# Designing a nanobody against thioredoxin domain-containing protein 17

The target is thioredoxin domain-containing protein 17 from lice (Phthiraptera): MVTEVHVDGYDALNELLHSLNPETKLVLYFAGQVNDKGENWCPDCQAAEPIVKEVLEECSKKNFTFIHVSVGSREEWKDPNCKFRTDERFKLTSVPTLIKFHSVERLNDIECQDKENIRMLFEDL

The binder starts as this 119-residue nanobody: EVQLVESGGGVVQPGGSLRLSCAASGSVSSKKKMAWYRQAPGKQRELVALIFGNGAANSADSVKGRFTISRVNAKDTVYLQMNSLRPEDTALYYCYMLQRRGGEASRYWGQGTLVTVSS

Here is the predicted structure of the unmutated complex.
Amino acid sequence: MVTEVHVDGYDALNELLHSLNPETKLVLYFAGQVNDKGENWCPDCQAAEPIVKEVLEECSKKNFTFIHVSVGSREEWKDPNCKFRTDERFKLTSVPTLIKFHSVERLNDIECQDKENIRMLFEDL
Amino acid sequence: EVQLVESGGGVVQPGGSLRLSCAASGSVSSKKKMAWYRQAPGKQRELVALIFGNGAANSADSVKGRFTISRVNAKDTVYLQMNSLRPEDTALYYCYMLQRRGGEASRYWGQGTLVTVSS
Repeated sequence: MVTEVHVDGYDALNELLHSLNPETKLVLYFAGQVNDKGENWCPDCQAAEPIVKEVLEECSKKNFTFIHVSVGSREEWKDPNCKFRTDERFKLTSVPTLIKFHSVERLNDIECQDKENIRMLFEDL
Repeated sequence: EVQLVESGGGVVQPGGSLRLSCAASGSVSSKKKMAWYRQAPGKQRELVALIFGNGAANSADSVKGRFTISRVNAKDTVYLQMNSLRPEDTALYYCYMLQRRGGEASRYWGQGTLVTVSS
């Protein structure tokens, strides 16, 4: 069973990560903030969202935690001092980004729209 | 079934280069992920680099900028180009493949190829 969690912003993510068992298998999905109409300011995030959701539904028999992280507004994201860009654990250069936590495995930007890439990322959890 | 055969290992001086090759044969699917792992004496096996089926590739921070994974699609062969080699890169290097066929995942390991970096 996949445990899905949503957090908004760097501080919330950092607090959540500190509270988790170090042995917890984690995938982090970083995307832009969604407005009141459900629209993501990031077009690639808007395109990737249904694809990521579809693959998660295929994973009902797997055991990992999937954390959907909002990086905030477009302006917050474009700030070169954005902590998601500078933190060694993430070093984000684009959204959307999928990271298998404590692994080399990550998918950036358009790569998150390839369903087989996402399946491969989740398979070895 | 799939077999993975590594080649290209050897002895090289610090600062040198090697190119490892891993050829996959048998019932190989286009829906696959391939990787290089290494294991140094007394250490745990670690992921060095991987490449997804569509060519998305990643390398570990410890080798980023020095090692590049690549693939020749027509041959089901992956390469690890290793530049600026250091003594700490000495290890047995293993090829790994995960593939999906008919909704099922299968995992394969090669026997390894030894890389020794010493003066």

Numbering runs sequentially along each chain, with no antibody scheme. The site lies near the target's C-terminus, where acidic E105, E111, D114, E116, E123 and D124 mix with hydrophobic V104, L107, M120 and L121. The binder's CDR2 covers the stretch from E105 to L121, CDR1 reaches E105, E116, M120 and D124, and CDR3 lies over M120, E123 and D124.

Every structure and binding outcome here comes from computation, and none from experiment. Each variant is built on and compared with the working design, the best one so far.

1. Should the L50F, Y96F variant bind worse than the starting design? Yes, it is predicted to bind far worse. In CDR2, F50 keeps leucine's contact with target E105 and adds V104. In CDR3, F96 lacks the hydroxyl that bonds to target D124. Binder K33 and N58 also lose their hydrogen bonds to the target backbone. Either mutation could be responsible.

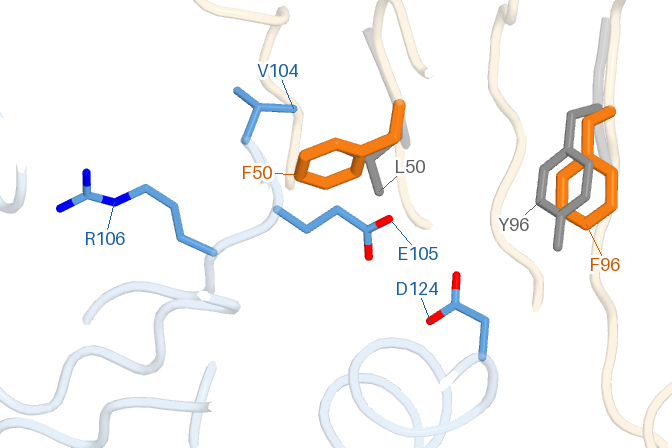
L50F and Y96F are shown with old side chains in gray, new ones in orange, and target V104, E105, R106 and D124 in blue. Throughout, dashed lines are the polar contacts of just the one model drawn; the text follows the consensus of the predictions, so the two can differ.

2. How does N58T look for binding? Poor, with a large predicted decline. This CDR2 asparagine hydrogen-bonds to the backbone of target R106, whereas threonine bonds to that of V104. The two bonds seem not to be interchangeable, perhaps because asparagine's length and shape suit this spot.

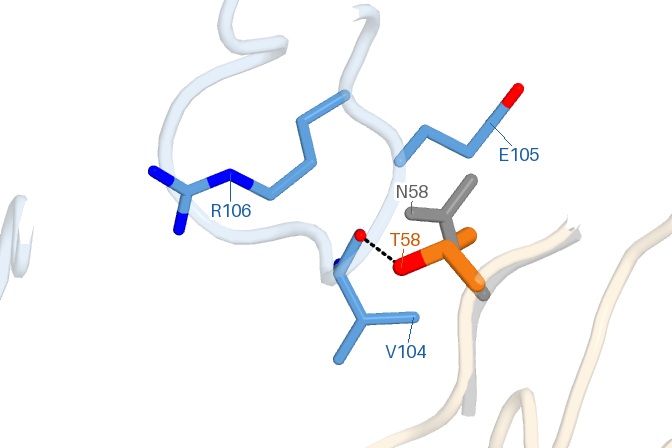
N58T is shown beside target V104, E105 and R106.

3. What does K33Y do to affinity? It reduces the predicted affinity. In CDR1, lysine forms salt bridges with target E105 and D124 and bonds to the M120 backbone. Tyrosine hydrogen-bonds to E105 and still touches M120, but cannot make either bridge, and binder N54 loses its bonds to target D114 and N117. A positive charge between two acids appears worthwhile, even with target K100 nearby.

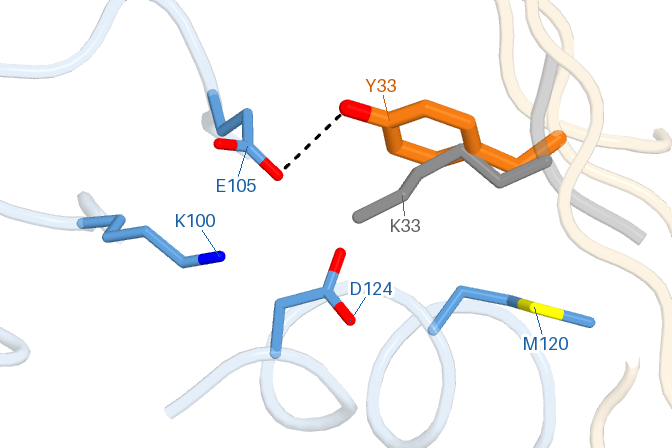
K33Y is shown among target K100, E105, M120 and D124.

4. Should F52D with S59T bind worse than the working design? Yes, weaker binding is expected. In CDR2, F52 rests against target L107, N117, M120 and L121, while aspartate only grazes R106. Binder residue 59 skims target V104 either way. Taking a ring off a mostly hydrophobic patch is the likelier cause, though the pair cannot establish that.

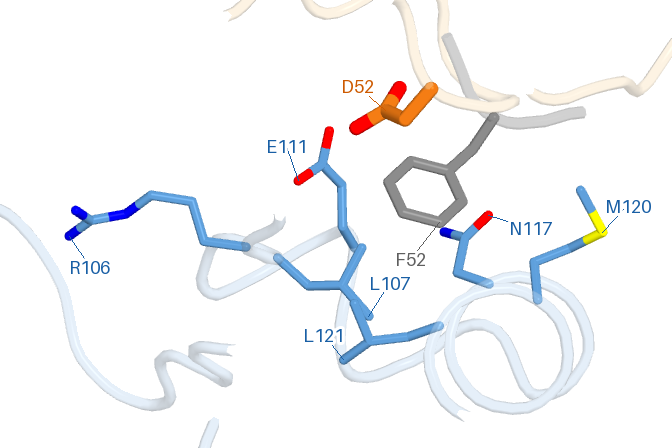
F52D is shown with target R106, L107, E111, N117, M120 and L121.

5. How does L98W look? Unfavorable, as modelled binding deteriorates. Tryptophan in this CDR3 position meets target M120 and E123, just as leucine does. However, the hydrogen bonds from binder N54 to target D114 and from binder Y96 to target D124 disappear, suggesting that the extra bulk disturbs the wider interface.

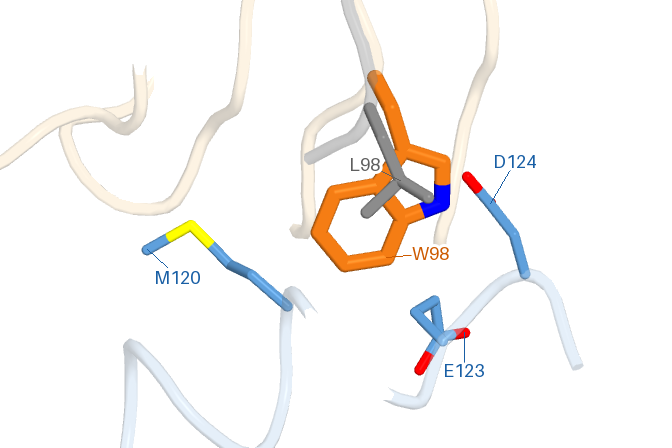
L98W is shown beside target M120, E123 and D124.

6. What do V28I and K31I together do to affinity? They lower it, by prediction. Both lie in CDR1, where residue 28 has no lasting target contact in either form and residue 31 stays against target E116. Binder K33 stops packing against target M120. Losing a positive charge beside an acid may matter, but neither mutation is tested alone.

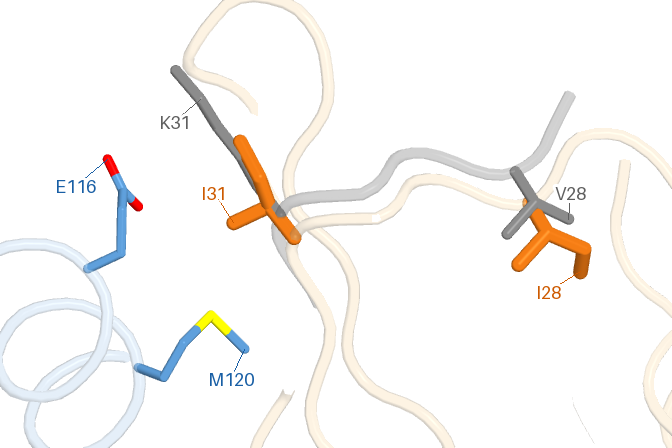
K31I and V28I are shown with target E116 and M120.

7. Is L50E likely to bind worse than the working design? Yes, it is computed to be weaker. Leucine in CDR2 lies against target E105, while glutamate leaves it and merely brushes S103. Binder K33 also loses its hold on target M120. Repulsion between the new glutamate and target E105 is a plausible reason.

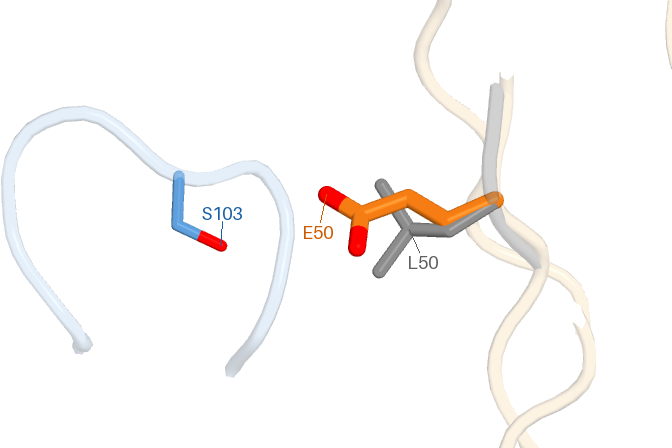
L50E is shown near target S103, with the old binder laid onto the new pose.

8. How does R107F look for binding? Promising, as predicted binding improves. The CDR3 arginine forms salt bridges with target E123 and D124 and a hydrogen bond to the E123 backbone, whereas phenylalanine simply rests against D124. The contacts alone do not explain the gain, although exposed salt bridges can contribute little because water competes for both charges. R107F joins the working design.

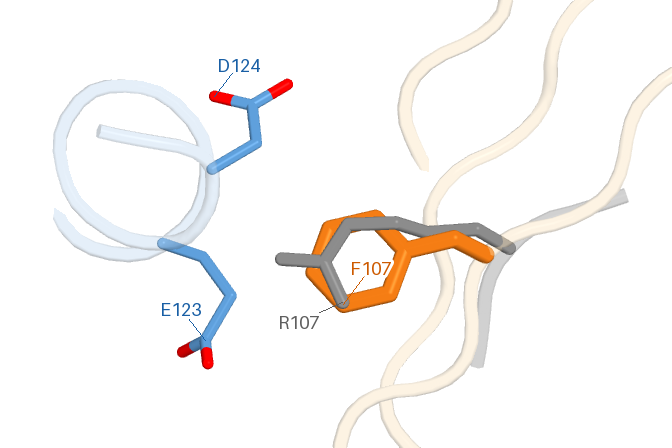
R107F is shown beside target E123 and D124.

9. What happens to affinity with K31V and F107H? It is expected to fall. In CDR1, V31 keeps the contact with target E116 and adds M120. In CDR3, histidine loses phenylalanine's contact with target D124, and binder Y96 loses its hydrogen bond there too. The cost could come from the missing lysine, the looser hold on D124, or both.

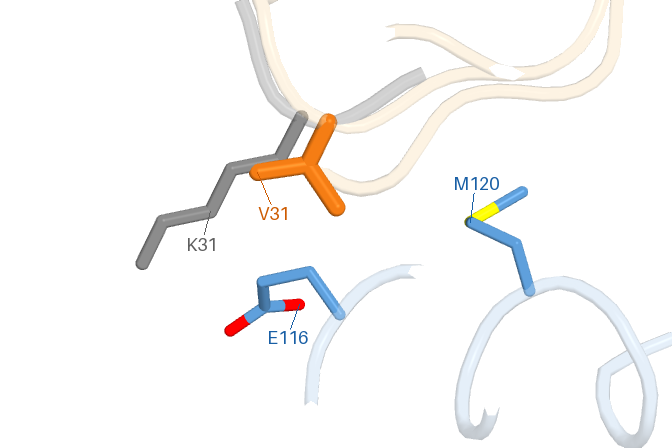
K31V is shown beside target E116 and M120.

10. Should G53R bind worse than the working design? Yes, the prediction is worse. Glycine in CDR2 makes no lasting contact, while arginine forms a salt bridge with target D114 and lies against E116 and M120. Meanwhile, binder F52 comes away from target N117 and M120, and binder N54 loses its bond to D114. Here arginine seems to gain its contacts at its neighbors' expense.

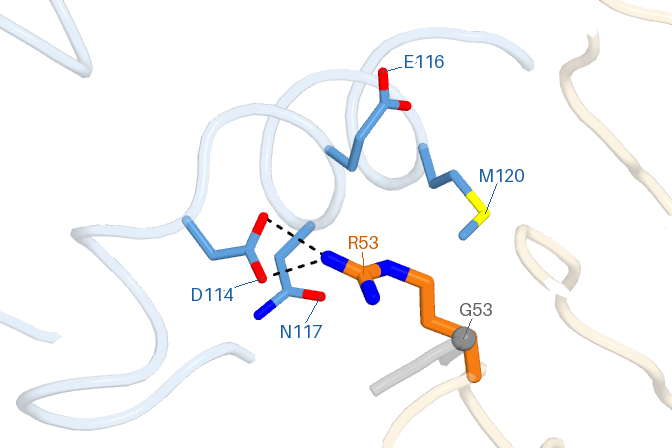
G53R is shown among target D114, E116, N117 and M120.

11. How do A56V and A105K look together? Favorable, with stronger modelled binding. In CDR2, valine offers a larger nonpolar surface while keeping alanine's contact with target E111. In CDR3, lysine stays against target E123 and adds a hydrogen bond to its backbone, despite sitting near the like charge of target K62. Binder Y96 loses its bond to target D124. This variant cannot apportion the gain, and both mutations are carried forward.

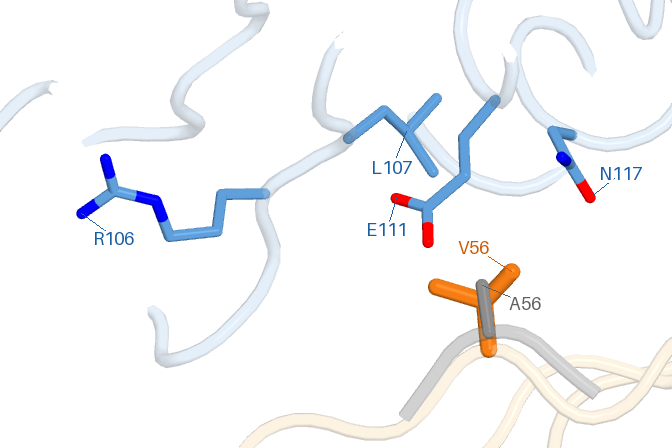
A56V is shown with target R106, L107, E111 and N117.

12. What does G53R do to affinity in this updated working design? It raises the predicted affinity. Where glycine offers no contact, arginine again bridges to target D114 and lies against E116, but now it hydrogen-bonds to N117 and stays off M120. Binder F52 and N54 keep their contacts. The presence of binder V56 and K105 apparently lets the same side chain settle differently, and G53R is kept.

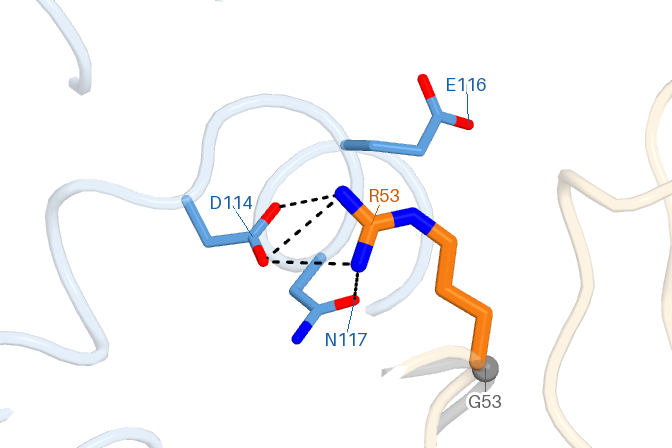
G53R is shown among target D114, E116 and N117.

13. Should Y96W bind worse than the working design? No, it is predicted to bind about the same. By now this CDR3 tyrosine only grazes target D124, and tryptophan does likewise. The larger ring seems to find nothing new to hold, so Y96 stays.

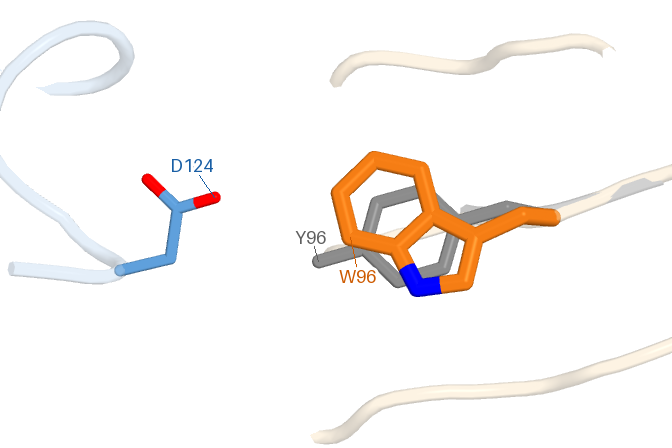
Y96W is shown near target D124.

14. How does the reversal V56A look? Very poor, as computed binding drops sharply. Both side chains touch target E111, and the only contact lost is between binder framework residue L47 and target S103, which hardly explains so large a change. Because binder K105 remains, this variant shows that valine itself matters in the working design, perhaps by seating CDR2 more snugly.

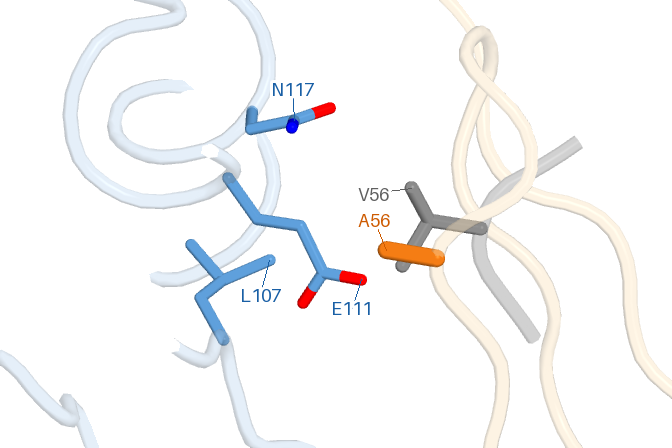
V56A is shown with target L107, E111 and N117.

15. What does N58W do to affinity? It greatly reduces the predicted affinity. Tryptophan retains asparagine's contact with target V104 and a bond to the R106 backbone, and spreads across E105, R106 and L107. Yet binder F52 loses target L107, binder R53 loses its bridge to target D114, and binder L47 loses target S103. The bulky ring probably displaces better interactions than it makes.

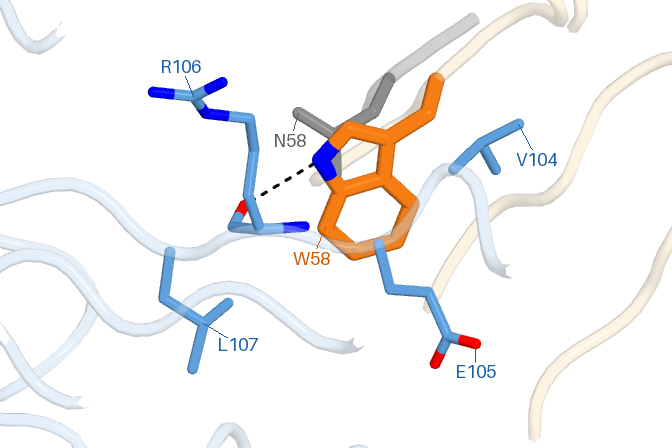
N58W is shown beside target V104, E105, R106 and L107.

16. Would S59D bind worse than the working design? No, modelled binding is about unchanged. Serine and aspartate both just skim target V104, though binder N58 gains a contact with target E105. This CDR2 position seems peripheral enough to tolerate a negative charge, and the working design keeps S59.

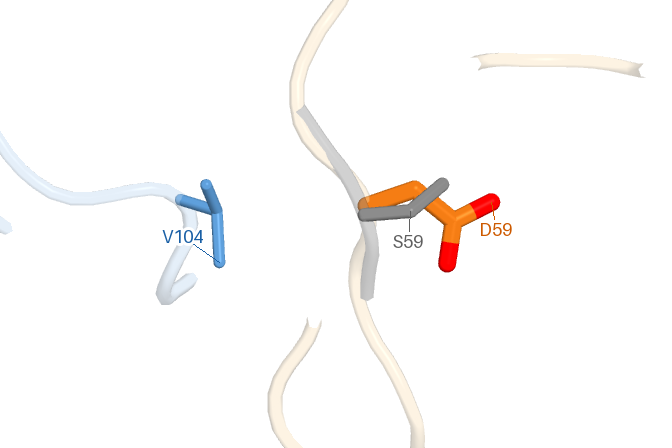
S59D is shown near target V104.

17. How does F52L look for binding? Poor, with a steep predicted loss. Phenylalanine spans target E105, L107, N117, M120 and L121, while leucine reaches only N117. As with aspartate earlier, the contacts with the hydrophobic patch are gone. Being nonpolar is apparently not enough here without the breadth of the ring.

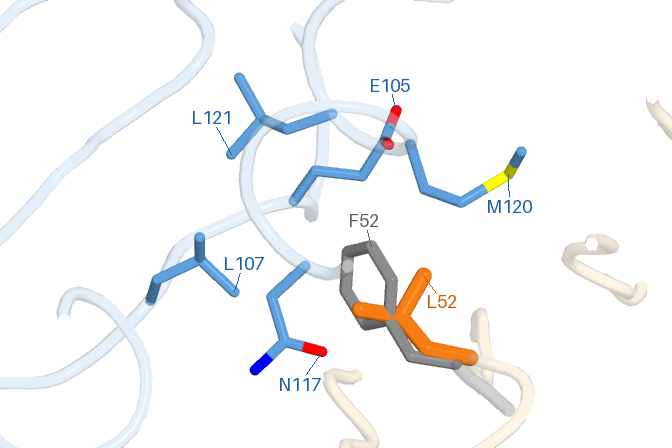
F52L is shown among target E105, L107, N117, M120 and L121.

18. What does N58D do to affinity? It is predicted to lower it greatly. Asparagine touches target V104 and bonds to the R106 backbone, but the aspartate variant cannot be placed reliably on the target, so its contacts are unknown. Aspartate has a similar shape, but trades a hydrogen-bond donor for a negative charge, which may be unwelcome near target E105.

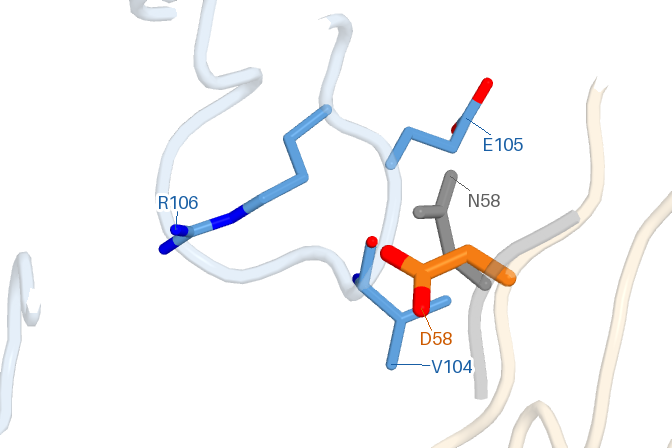
N58D is shown with target V104, E105 and R106.

The best design overall is variant 12, which carries G53R, A56V, A105K and R107F. Its interface is modelled with confidence, and it is predicted to bind far better than the start.

Its sequence is: EVQLVESGGGVVQPGGSLRLSCAASGSVSSKKKMAWYRQAPGKQRELVALIFRNGVANSADSVKGRFTISRVNAKDTVYLQMNSLRPEDTALYYCYMLQRRGGEKSFYWGQGTLVTVSS

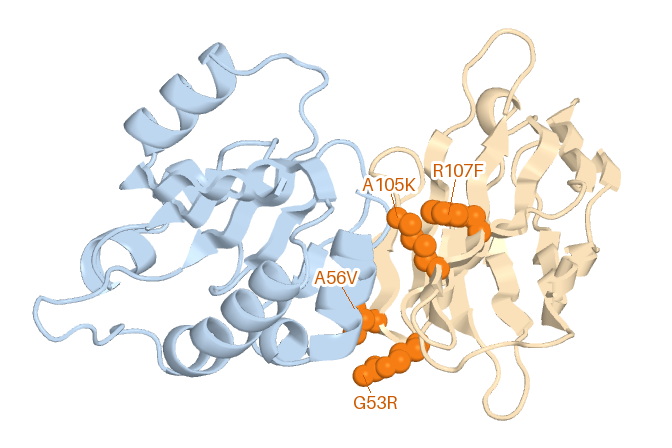
The whole final complex is shown with the target in pale blue, the binder in pale orange and the side chains that differ from the start as orange spheres.

The predictions favor a binder whose CDR2 carries much of the interface. They call for an aromatic ring at 52 over target L107, M120 and L121, valine over alanine at 56 against target E111, and asparagine at 58 along the target backbone, where threonine, tryptophan and aspartate all fare far worse. Arginine at 53 helps by pairing with target D114, provided binder F52 and N54 keep their contacts.

Outside CDR2, they favor lysine at 33 between target E105 and D124, leucine over tryptophan at 98, and phenylalanine over arginine at 107, so even this acidic site does not reward every positive charge. The binder's lysines at 31 and 105 are reasonable to keep, although their support comes only from paired mutations. Binder positions 59 and 96 accept aspartate and tryptophan, respectively, with little predicted effect.

The predictions argue against acidic side chains at binder positions 50 and 58, and probably 52, against shrinking residue 52 or 56, and against added bulk that wins contacts for one residue while costing its neighbors theirs.